Redesigning a nanobody against a bacterial NIPSNAP domain-containing protein

The target is a bacterial NIPSNAP domain-containing protein: MDLSAIVQDIHRLNHQLELFERKYGVMSYTFYESYISGEEPGNDAWVLDFEKWAGLYEVWRDRQQAYEDAVQHIREEQPSLSKVIQAVAA

The starting nanobody is: QVQLQESGGGLVQAGGSLRLSCAASGRNPNILVAGWFRQAPGTEREFVAAINLKNGRTYYADSVKGRFTISIDKAKNTVYLQMNSLKPEDTAVYYCAATDLDGTDPDYYYWGQGTQVTVSS

Here is the predicted structure of the unmutated complex.
């Protein structure tokens, strides 16, 4: 996956996470800490939302790691930000 | 674009078992969450079970814990609900629901048409 595609995915995932944050009134990392601790939803109506929210958050973290890995690989060949930007634009 | 089709419903005696299937079709869907819901006549649709396909966690309504098991065959894009120790109160139309990574609306879910489960006493 090229760097530009990873960045676009991250932005799409940020938007989906923001919609849950607005709906439930907490930031995704706060929700996710409670989720991984095993806290069950207080309302069965939230179950699909909370599983989707957690899954989106985990995919978002994977994309962050993919971005870091892709940038590191480019830096090994082209060690400045300007050259990284030029390589992506090519 | 994702279409969900349930199967495996039918008539069974109390104490019996059924396995429901929910096959996802369409373009190579990237399903993130799948679940089962049920609706008996005169009631609202109620949650039964869910599975998170990213991390494998499952969640069950209290009324089915220990009796029902949700699982997935990723190669077949099919979600299952194994229903054991069935009771007359499990009688309902069972619906499969799913969501994918490509949706922009967090409240949007694909739904199947439903499969009837009838448990006789």
């Amino acid at each position: 996956m090229d760097l530009s595609a990873i960045v676009q995915d991250i932005h799409r995932l940020n938007h989906q996470l923001e919609l849950f944050e607005r709906k439930y009134g907490v930031m995704s990392y706060t929700f996710y800490e409670s989720y991984i601790s095993g806290e069950e939803p207080g309302n069965d109506a939230w179950v699909l939302d909370f599983e989707k929210w957690a899954g989106l958050y985990e995919v978002w973290r994977d994309r962050q790691q993919a971005y870091e890995d892709a940038v590191q690989h480019i830096r090994e060949e082209q060690p400045s930000l300007s050259k990284v930007i030029q390589a992506v634009a090519a | 674009q994702v279409q969900l089709q349930e199967s495996g419903g039918g008539l069974v005696q109390a104490g019996g078992s059924l396995r429901l299937s929910c096959a996802a079709s369409g373009r190579n869907p990237n399903i993130l969450v799948a679940g089962w819901f049920r609706q008996a006549p005169g009631t609202e649709r109620e949650f039964v079970a869910a599975i998170n396909l990213k991390n494998g966690r499952t969640y069950y309504a209290d009324s089915v814990k220990g009796r029902f098991t949700i699982s997935i065959d990723k190669a077949k894009n099919t979600v299952y609900l194994q229903m054991n120790s069935l009771k007359p109160e499990d009688t309902a139309v069972y619906y499969c629901a799913a969501t994918d990574l490509d949706g922009t609306d967090p409240d949007y879910y694909y739904w199947g048409q439903g499969t009837q489960v009838t448990v006789s006493s």

All structures and binding outcomes here are computed predictions, with no measured affinities behind them.

1. What happens when the starting nanobody takes L32N in CDR1 and Y108D in CDR3? The modelled interface improves, and this design becomes the reference, the best so far, on which new substitutions are made and judged. Binder Leu32 rests against the target's helical Lys52, Gly55 and Leu56, whereas Asn32 uses its amide to hydrogen-bond with the backbone of target Glu51. Binder position 108 only grazes target Lys52, before and after. The new bond may help, but other contacts shift too, and neither substitution can be credited alone.

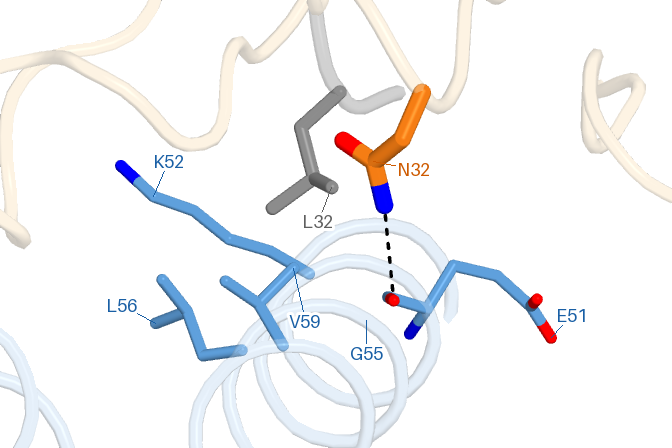
L32N with the old side chain in gray, the new one in orange, and target Glu51, Lys52, Gly55 and Leu56 in blue. Only one of the repeated predictions is pictured each time, with dashes for its possible hydrogen bonds; the text counts only contacts that most of the models share.

2. How does the reference respond to N32H with L101F in CDR3? The pair is predicted to impair binding severely, and it is dropped. In the reference, binder Asn32 bonds to the target backbone and Leu101 fits against target Gly55 and Leu56. The variant has no reliable bound structure, so crowding by two rings near the same helix is only a guess.

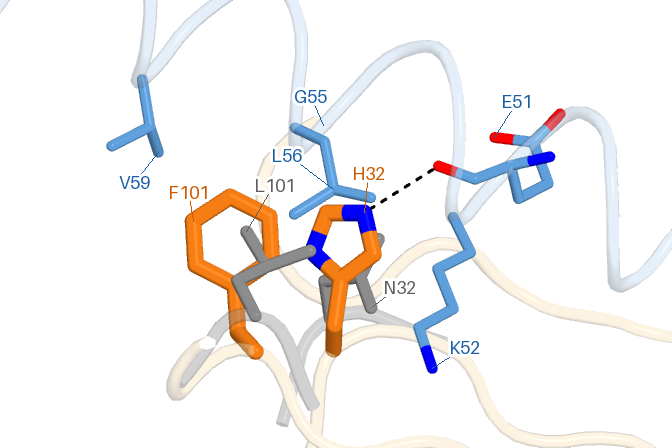
L101F and N32H beside target Glu51, Gly55 and Leu56.

3. What do T104S and Y109F do in CDR3? The modelled interface deteriorates, so the reference stays. Binder residue 104 just brushes target Gln16 in either form. Binder Tyr109 hydrogen-bonds to the side chain and backbone of target Asp49, while Phe109, lacking the hydroxyl, leans on target Leu48. In this setting, the nonpolar contact seems not to repay the lost bonds.

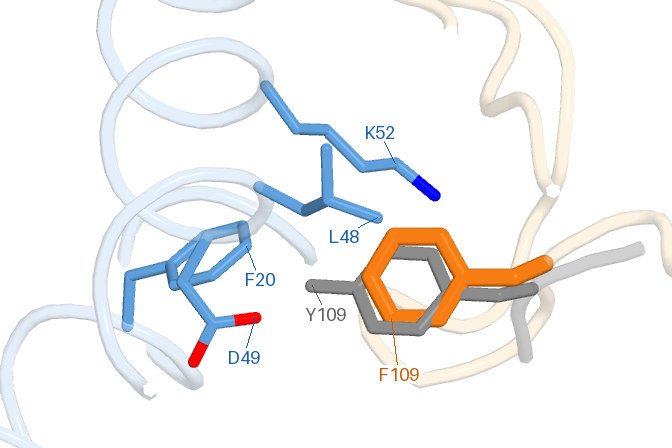
Y109F near target Leu48, Asp49 and Lys52.

4. How do V33R in CDR1 and G103Q in CDR3 fare? Predicted binding falls sharply, and neither is kept. Binder Val33 normally nestles against target Leu48 and Glu51, and the backbone of binder Gly103 bonds to target Arg12 and Gln16. Long side chains may not fit at these sites, though the variant cannot be placed confidently enough to tell.

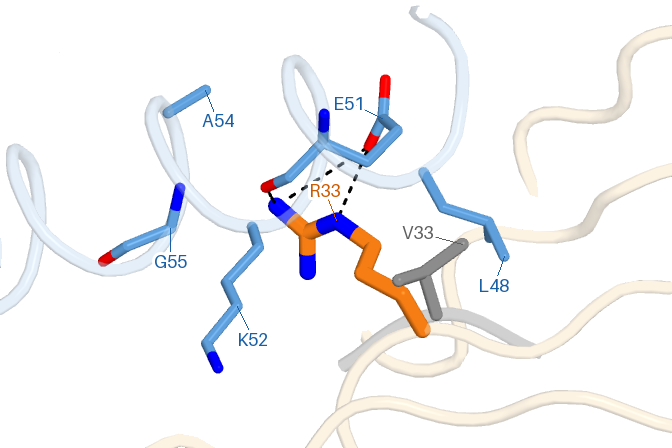
V33R alongside target Leu48, Glu51 and Lys52.

5. What comes of N32Y together with A97P at the start of CDR3? They are predicted to impair binding and are set aside. Binder Tyr32 lies against target Gly55 but gives up the bond from Asn32 to the target backbone. Binder Pro97 engages target Leu48, which alanine hardly reaches, and binder Tyr109 joins it there. Extra packing apparently does not guarantee a better interface.

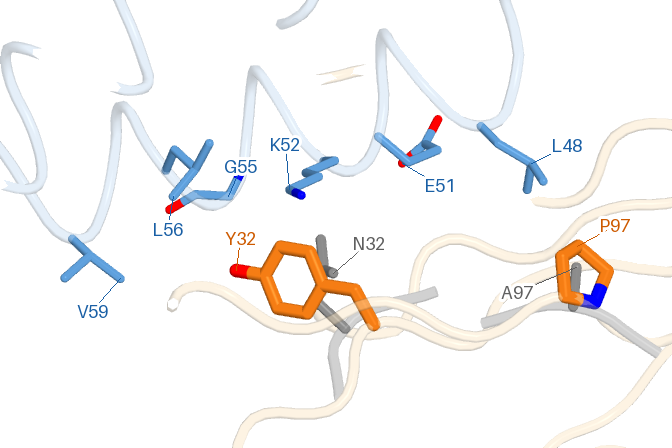
N32Y and A97P with target Leu48, Glu51 and Gly55.

6. What is the effect of Y59S in CDR2 plus G103A? The modelled interface deteriorates badly, leaving the reference in place. Binder Tyr59 spreads across target Pro41, Val47 and Glu51 and hydrogen-bonds to that glutamate, a span serine is probably too short to cover. Alanine could also disturb the backbone bonds of binder Gly103. No dependable complex emerges to test either idea.

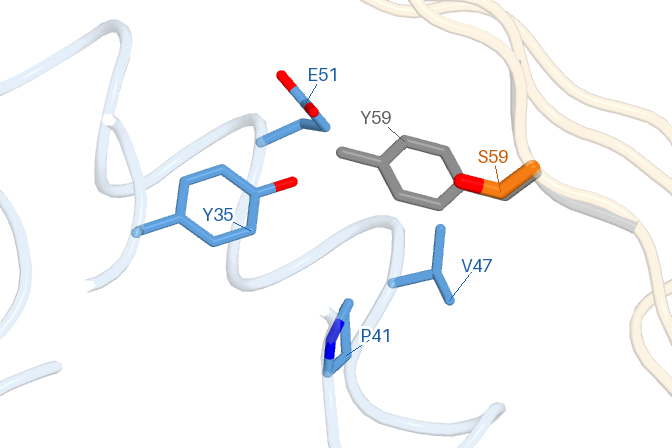
Y59S among target Tyr35, Pro41, Val47 and Glu51.

7. Where do L101I and Y109G take the design? Predicted binding is far poorer, and both are discarded. Isoleucine branches closer to the backbone than binder Leu101, which may alter the fit against target Gly55 and Leu56. Glycine removes the whole side chain that binder Tyr109 offers target Asp49. Both explanations are inferences, since the variant's binding arrangement is uncertain.

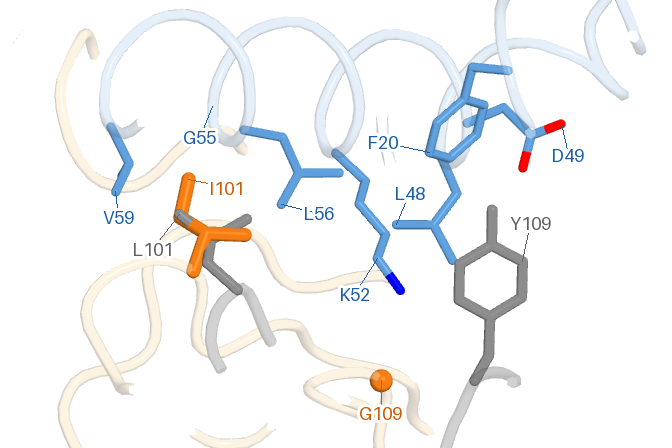
L101I and Y109G near target Asp49, Gly55 and Leu56.

8. What if N32D is paired with T99V in CDR3? The modelled interface deteriorates, and the reference holds. Binder Val99 sits against target Lys52 as threonine does, but binder Asp32 finds no lasting contact. Charged aspartate cannot donate a hydrogen bond as asparagine can, and target Glu51 may repel it. Binder Gly103 also loses its bond to target Gln16.

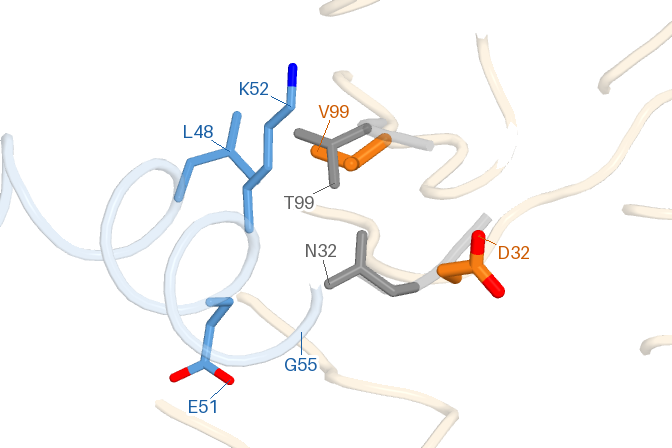
T99V and N32D beside target Leu48, Glu51 and Lys52.

9. How does Y59A perform alongside D102G in CDR3? This combination is predicted to impair binding greatly and goes no further. Alanine removes both the ring and the hydroxyl of binder Tyr59, whereas binder Asp102 has only a glancing contact with target Arg12 to lose. The tyrosine is the likelier cause, although there is no trustworthy complex to inspect and glycine might also loosen CDR3.

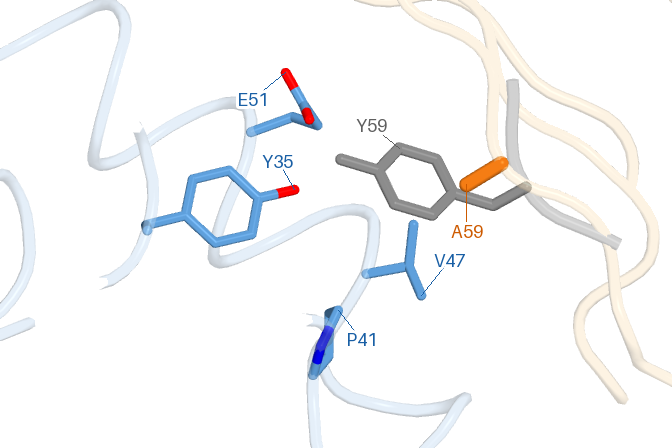
Y59A with target Pro41, Val47 and Glu51.

10. What follows from V33I in CDR1 and N52I in CDR2? The modelled interface deteriorates steeply, so neither is retained. Binder Val33 and Asn52 both meet target Glu51, the latter through a hydrogen bond. Two isoleucines might crowd that carboxylate while depriving it of a polar partner, but the variant settles into no convincing position.

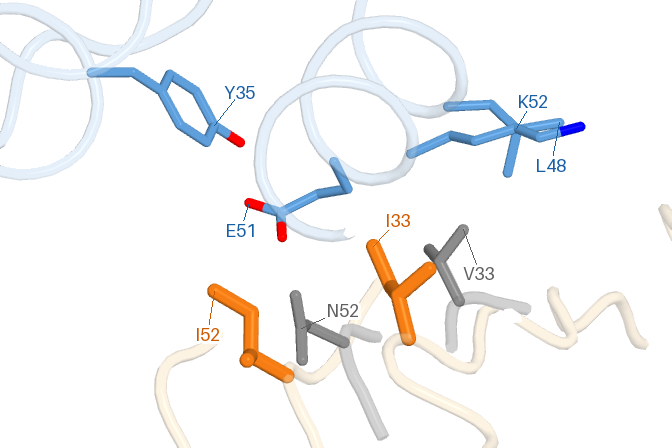
V33I and N52I around target Leu48 and Glu51.

11. What do R57F in CDR2 and T99G bring? Predicted binding is about the same, and the reference is unchanged. Binder Arg57's bond to the backbone of target Gly38 disappears, as does binder Thr99's contact with target Lys52, and neither replacement finds a steady partner. CDR3 may compensate: its Asp105 backbone bonds to target Lys52, its Pro106 meets target Phe20, and its Asp107 forms a salt bridge with target Lys23.

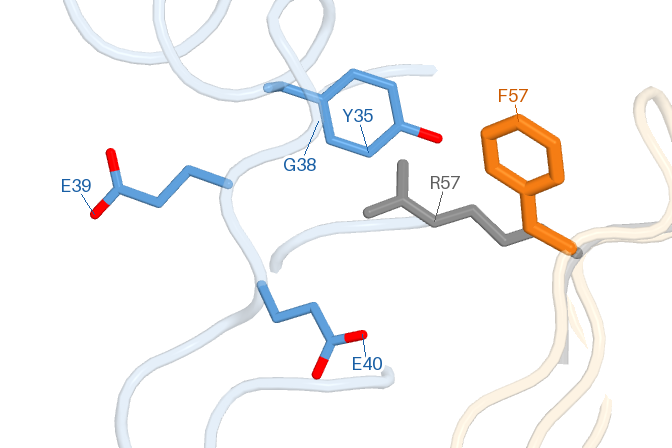
R57F beside target Tyr35, Gly38, Glu39 and Glu40.

12. How does CDR2 respond to K54R and Y59N? The modelled interface deteriorates markedly, and the pair is rejected. Binder Arg54 keeps lysine's salt bridge to target Glu58 and adds one to target Asp62. Binder Asn59 hydrogen-bonds to target Tyr35 and Glu51 but loses the ring's packing against target Pro41, Val47 and Glu51. Even with further salt bridges nearby, polar contacts seem a poor replacement for that aromatic surface.

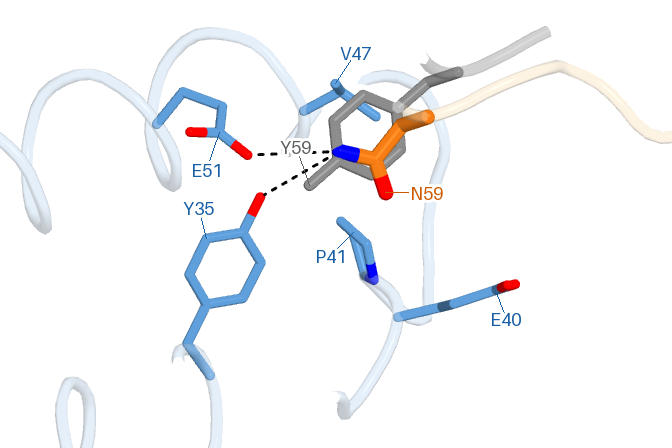
Y59N among target Tyr35, Pro41, Val47 and Glu51.

13. What results from T99I combined with Y109F? The step is predicted to impair binding and is not carried forward. Binder Ile99 preserves threonine's contact with target Lys52, while binder Phe109 again exchanges the bonds to target Asp49 for contact with target Leu48. The echo of step 3 points toward the missing hydroxyl without isolating it.

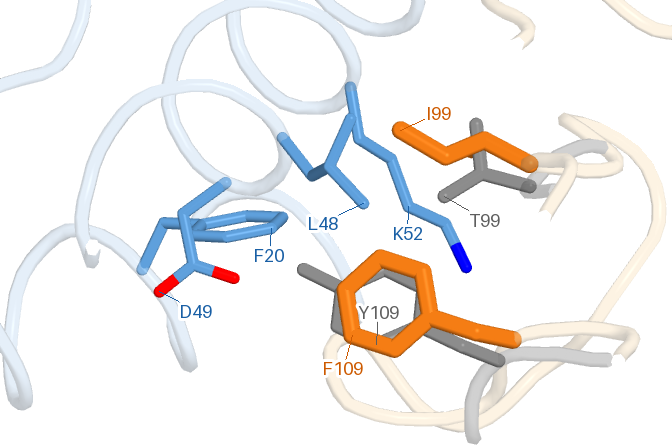
Y109F and T99I near target Leu48, Asp49 and Lys52.

14. How do R57K and Y109L compare with the reference? The modelled interface deteriorates, and both are left behind. Binder Lys57 keeps arginine's charge but not its bond to the backbone of target Gly38. Binder Leu109 loses the bonds to target Asp49 and scarcely reaches target Leu48. Either loss could account for the result.

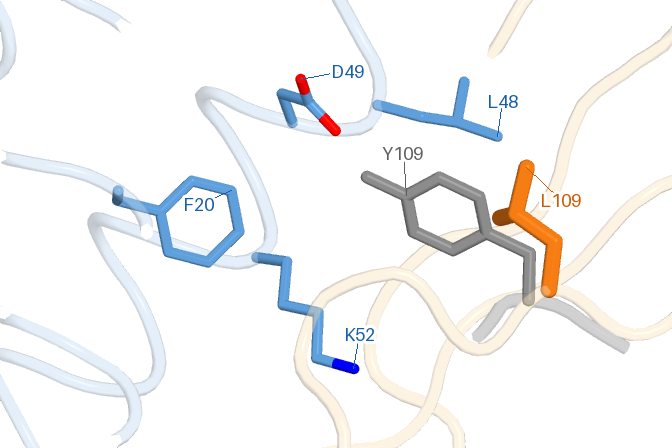
Y109L alongside target Leu48 and Asp49.

15. What happens with two added positive charges, Y59R and G103K? They are predicted to impair binding heavily, so the reference stands. Binder Arg59 forms salt bridges with target Glu40 and Glu51 and engages target Tyr35, but abandons target Pro41 and Val47. Binder Lys103 loses glycine's backbone bonds to target Arg12 and Gln16. Complementing the target's acidic residues apparently cannot offset these changes in fit.

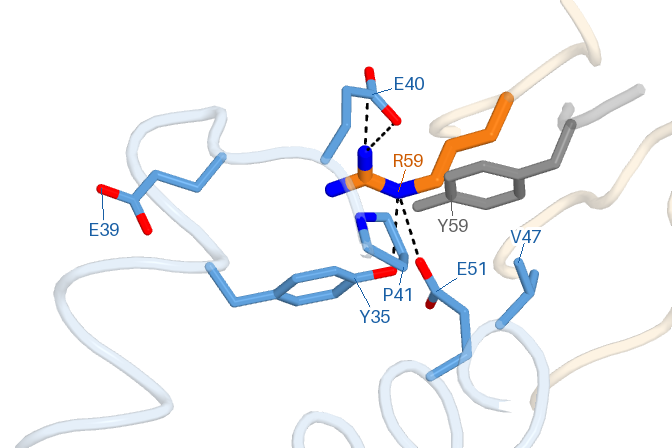
Y59R with target Tyr35, Glu40, Pro41, Val47 and Glu51.

16. What about N52S with D108E? The modelled interface deteriorates, and neither substitution stays. Binder Ser52, shorter than asparagine, no longer hydrogen-bonds to target Glu51. Binder Glu108 gains a bond from its backbone to target Lys52, which aspartate only skims. The loss at the target glutamate plausibly outweighs that gain.

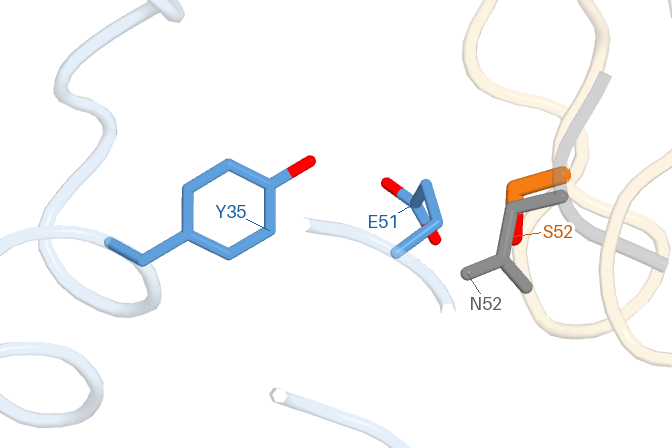
N52S beside target Tyr35 and Glu51.

17. How does the design fare with V33T and T99V? The pair is predicted to improve binding and becomes the new reference. Binder Thr33, similar in shape to valine, stays against target Glu51 and adds a hydrogen bond to it, while letting go of target Leu48. Binder Val99 now covers that leucine as well as target Lys52. Binder Leu101 and Tyr109 gain packing, though binder Gly103 loses its bond to target Arg12. The swap seems to put a hydroxyl by the carboxylate and a methyl by the leucine. T99V also appears in the poorer design of step 8, so its partner substitution evidently matters.

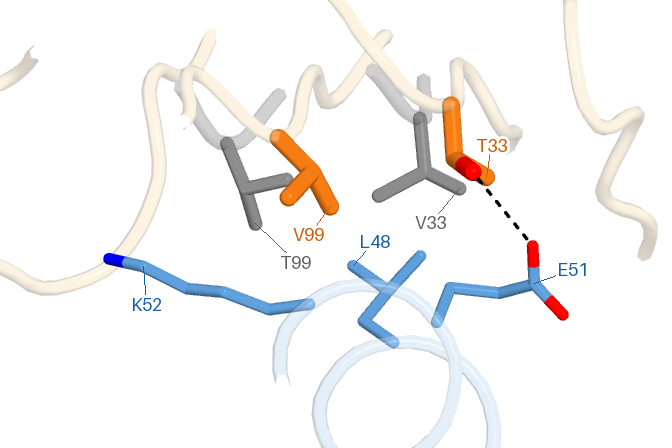
V33T and T99V with target Leu48, Glu51 and Lys52.

18. What do D108E and Y109F make of this reference? The modelled interface is essentially unchanged, and they are not adopted. Binder Phe109 loses the bonds to target Asp49 but remains against target Leu48 and Lys52, while the backbone of binder Glu108 gains a bond to that lysine. The new bond, or the ring's broader packing here, may explain why losing the hydroxyl seems less costly than in steps 3 and 13.

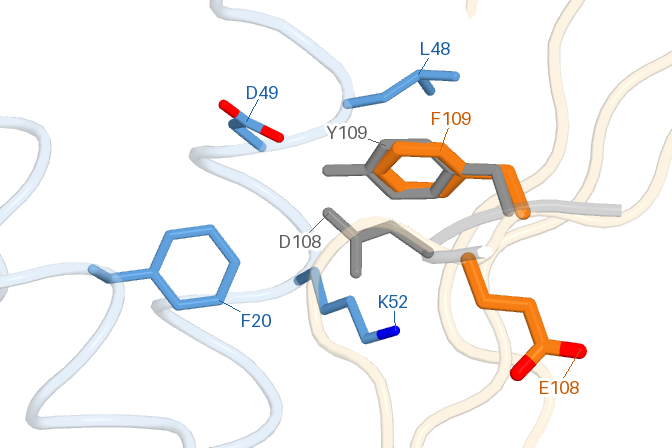
Y109F and D108E near target Leu48, Asp49 and Lys52.

19. What is the outcome of N55S and R57E in CDR2? They are predicted to impair binding, so the reference remains. Binder Arg57 bonds to the backbone of target Tyr35, Gly38 and Glu39, and binder Asn55 lightly touches target Tyr35. Neither replacement holds a contact. Glutamate lacks arginine's hydrogen-bond donors and may be repelled by this acidic target loop.

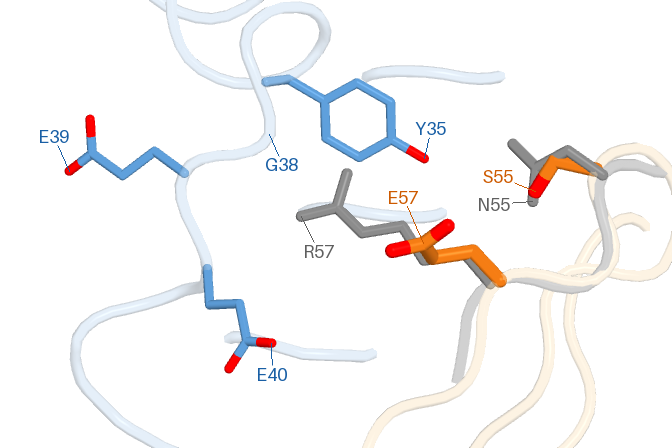
R57E and N55S beside target Tyr35, Gly38, Glu39 and Glu40.

The best design comes from step 17 and carries L32N, V33T, T99V and Y108D. Its modelled interface is far better than the starting one, though it is predicted with only moderate confidence.

Its sequence is: QVQLQESGGGLVQAGGSLRLSCAASGRNPNINTAGWFRQAPGTEREFVAAINLKNGRTYYADSVKGRFTISIDKAKNTVYLQMNSLKPEDTAVYYCAAVDLDGTDPDDYYWGQGTQVTVSS

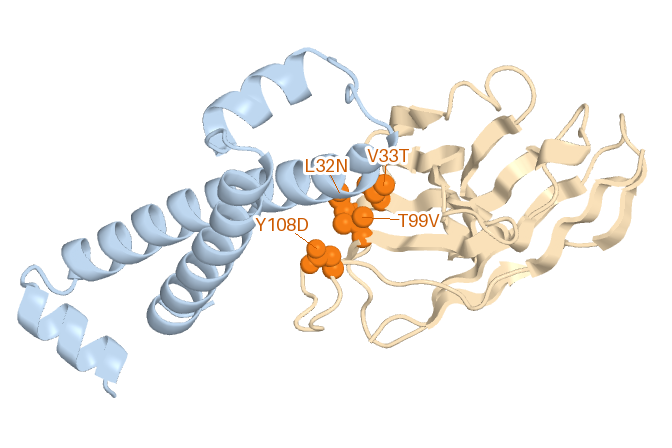
The final complex, with the target in pale blue, the binder in pale orange and the side chains changed from the start as orange spheres.

What does this target want from a binder? The predictions favor neutral hydrogen-bond donors around target Glu51: binder Asn32 for its backbone, and binder Thr33, Asn52 and Tyr59 for its side chain. That tyrosine also lays an aromatic ring over target Pro41 and Val47, and every pair of substitutions that replaces it fares far worse.

They also favor nonpolar packing along the target's helical surface. Framework Phe37 and Phe47 of the binder cover target Leu48 and Val47, while binder Val99 and Leu101 extend the contact to target Lys52, Gly55 and Leu56. Binder position 109 appears to want a ring, preferably tyrosine to bond with target Asp49. Binder Arg57 suits the loop around target Gly38, although its loss can be tolerated when other contacts form.

Because substitutions come in pairs, these preferences remain inferences. On that basis, the predictions favor keeping binder Gly103 and avoiding bulky residues at binder positions 32 and 33, acidic ones at 32 and 57, and salt bridges gained at the expense of aromatic packing.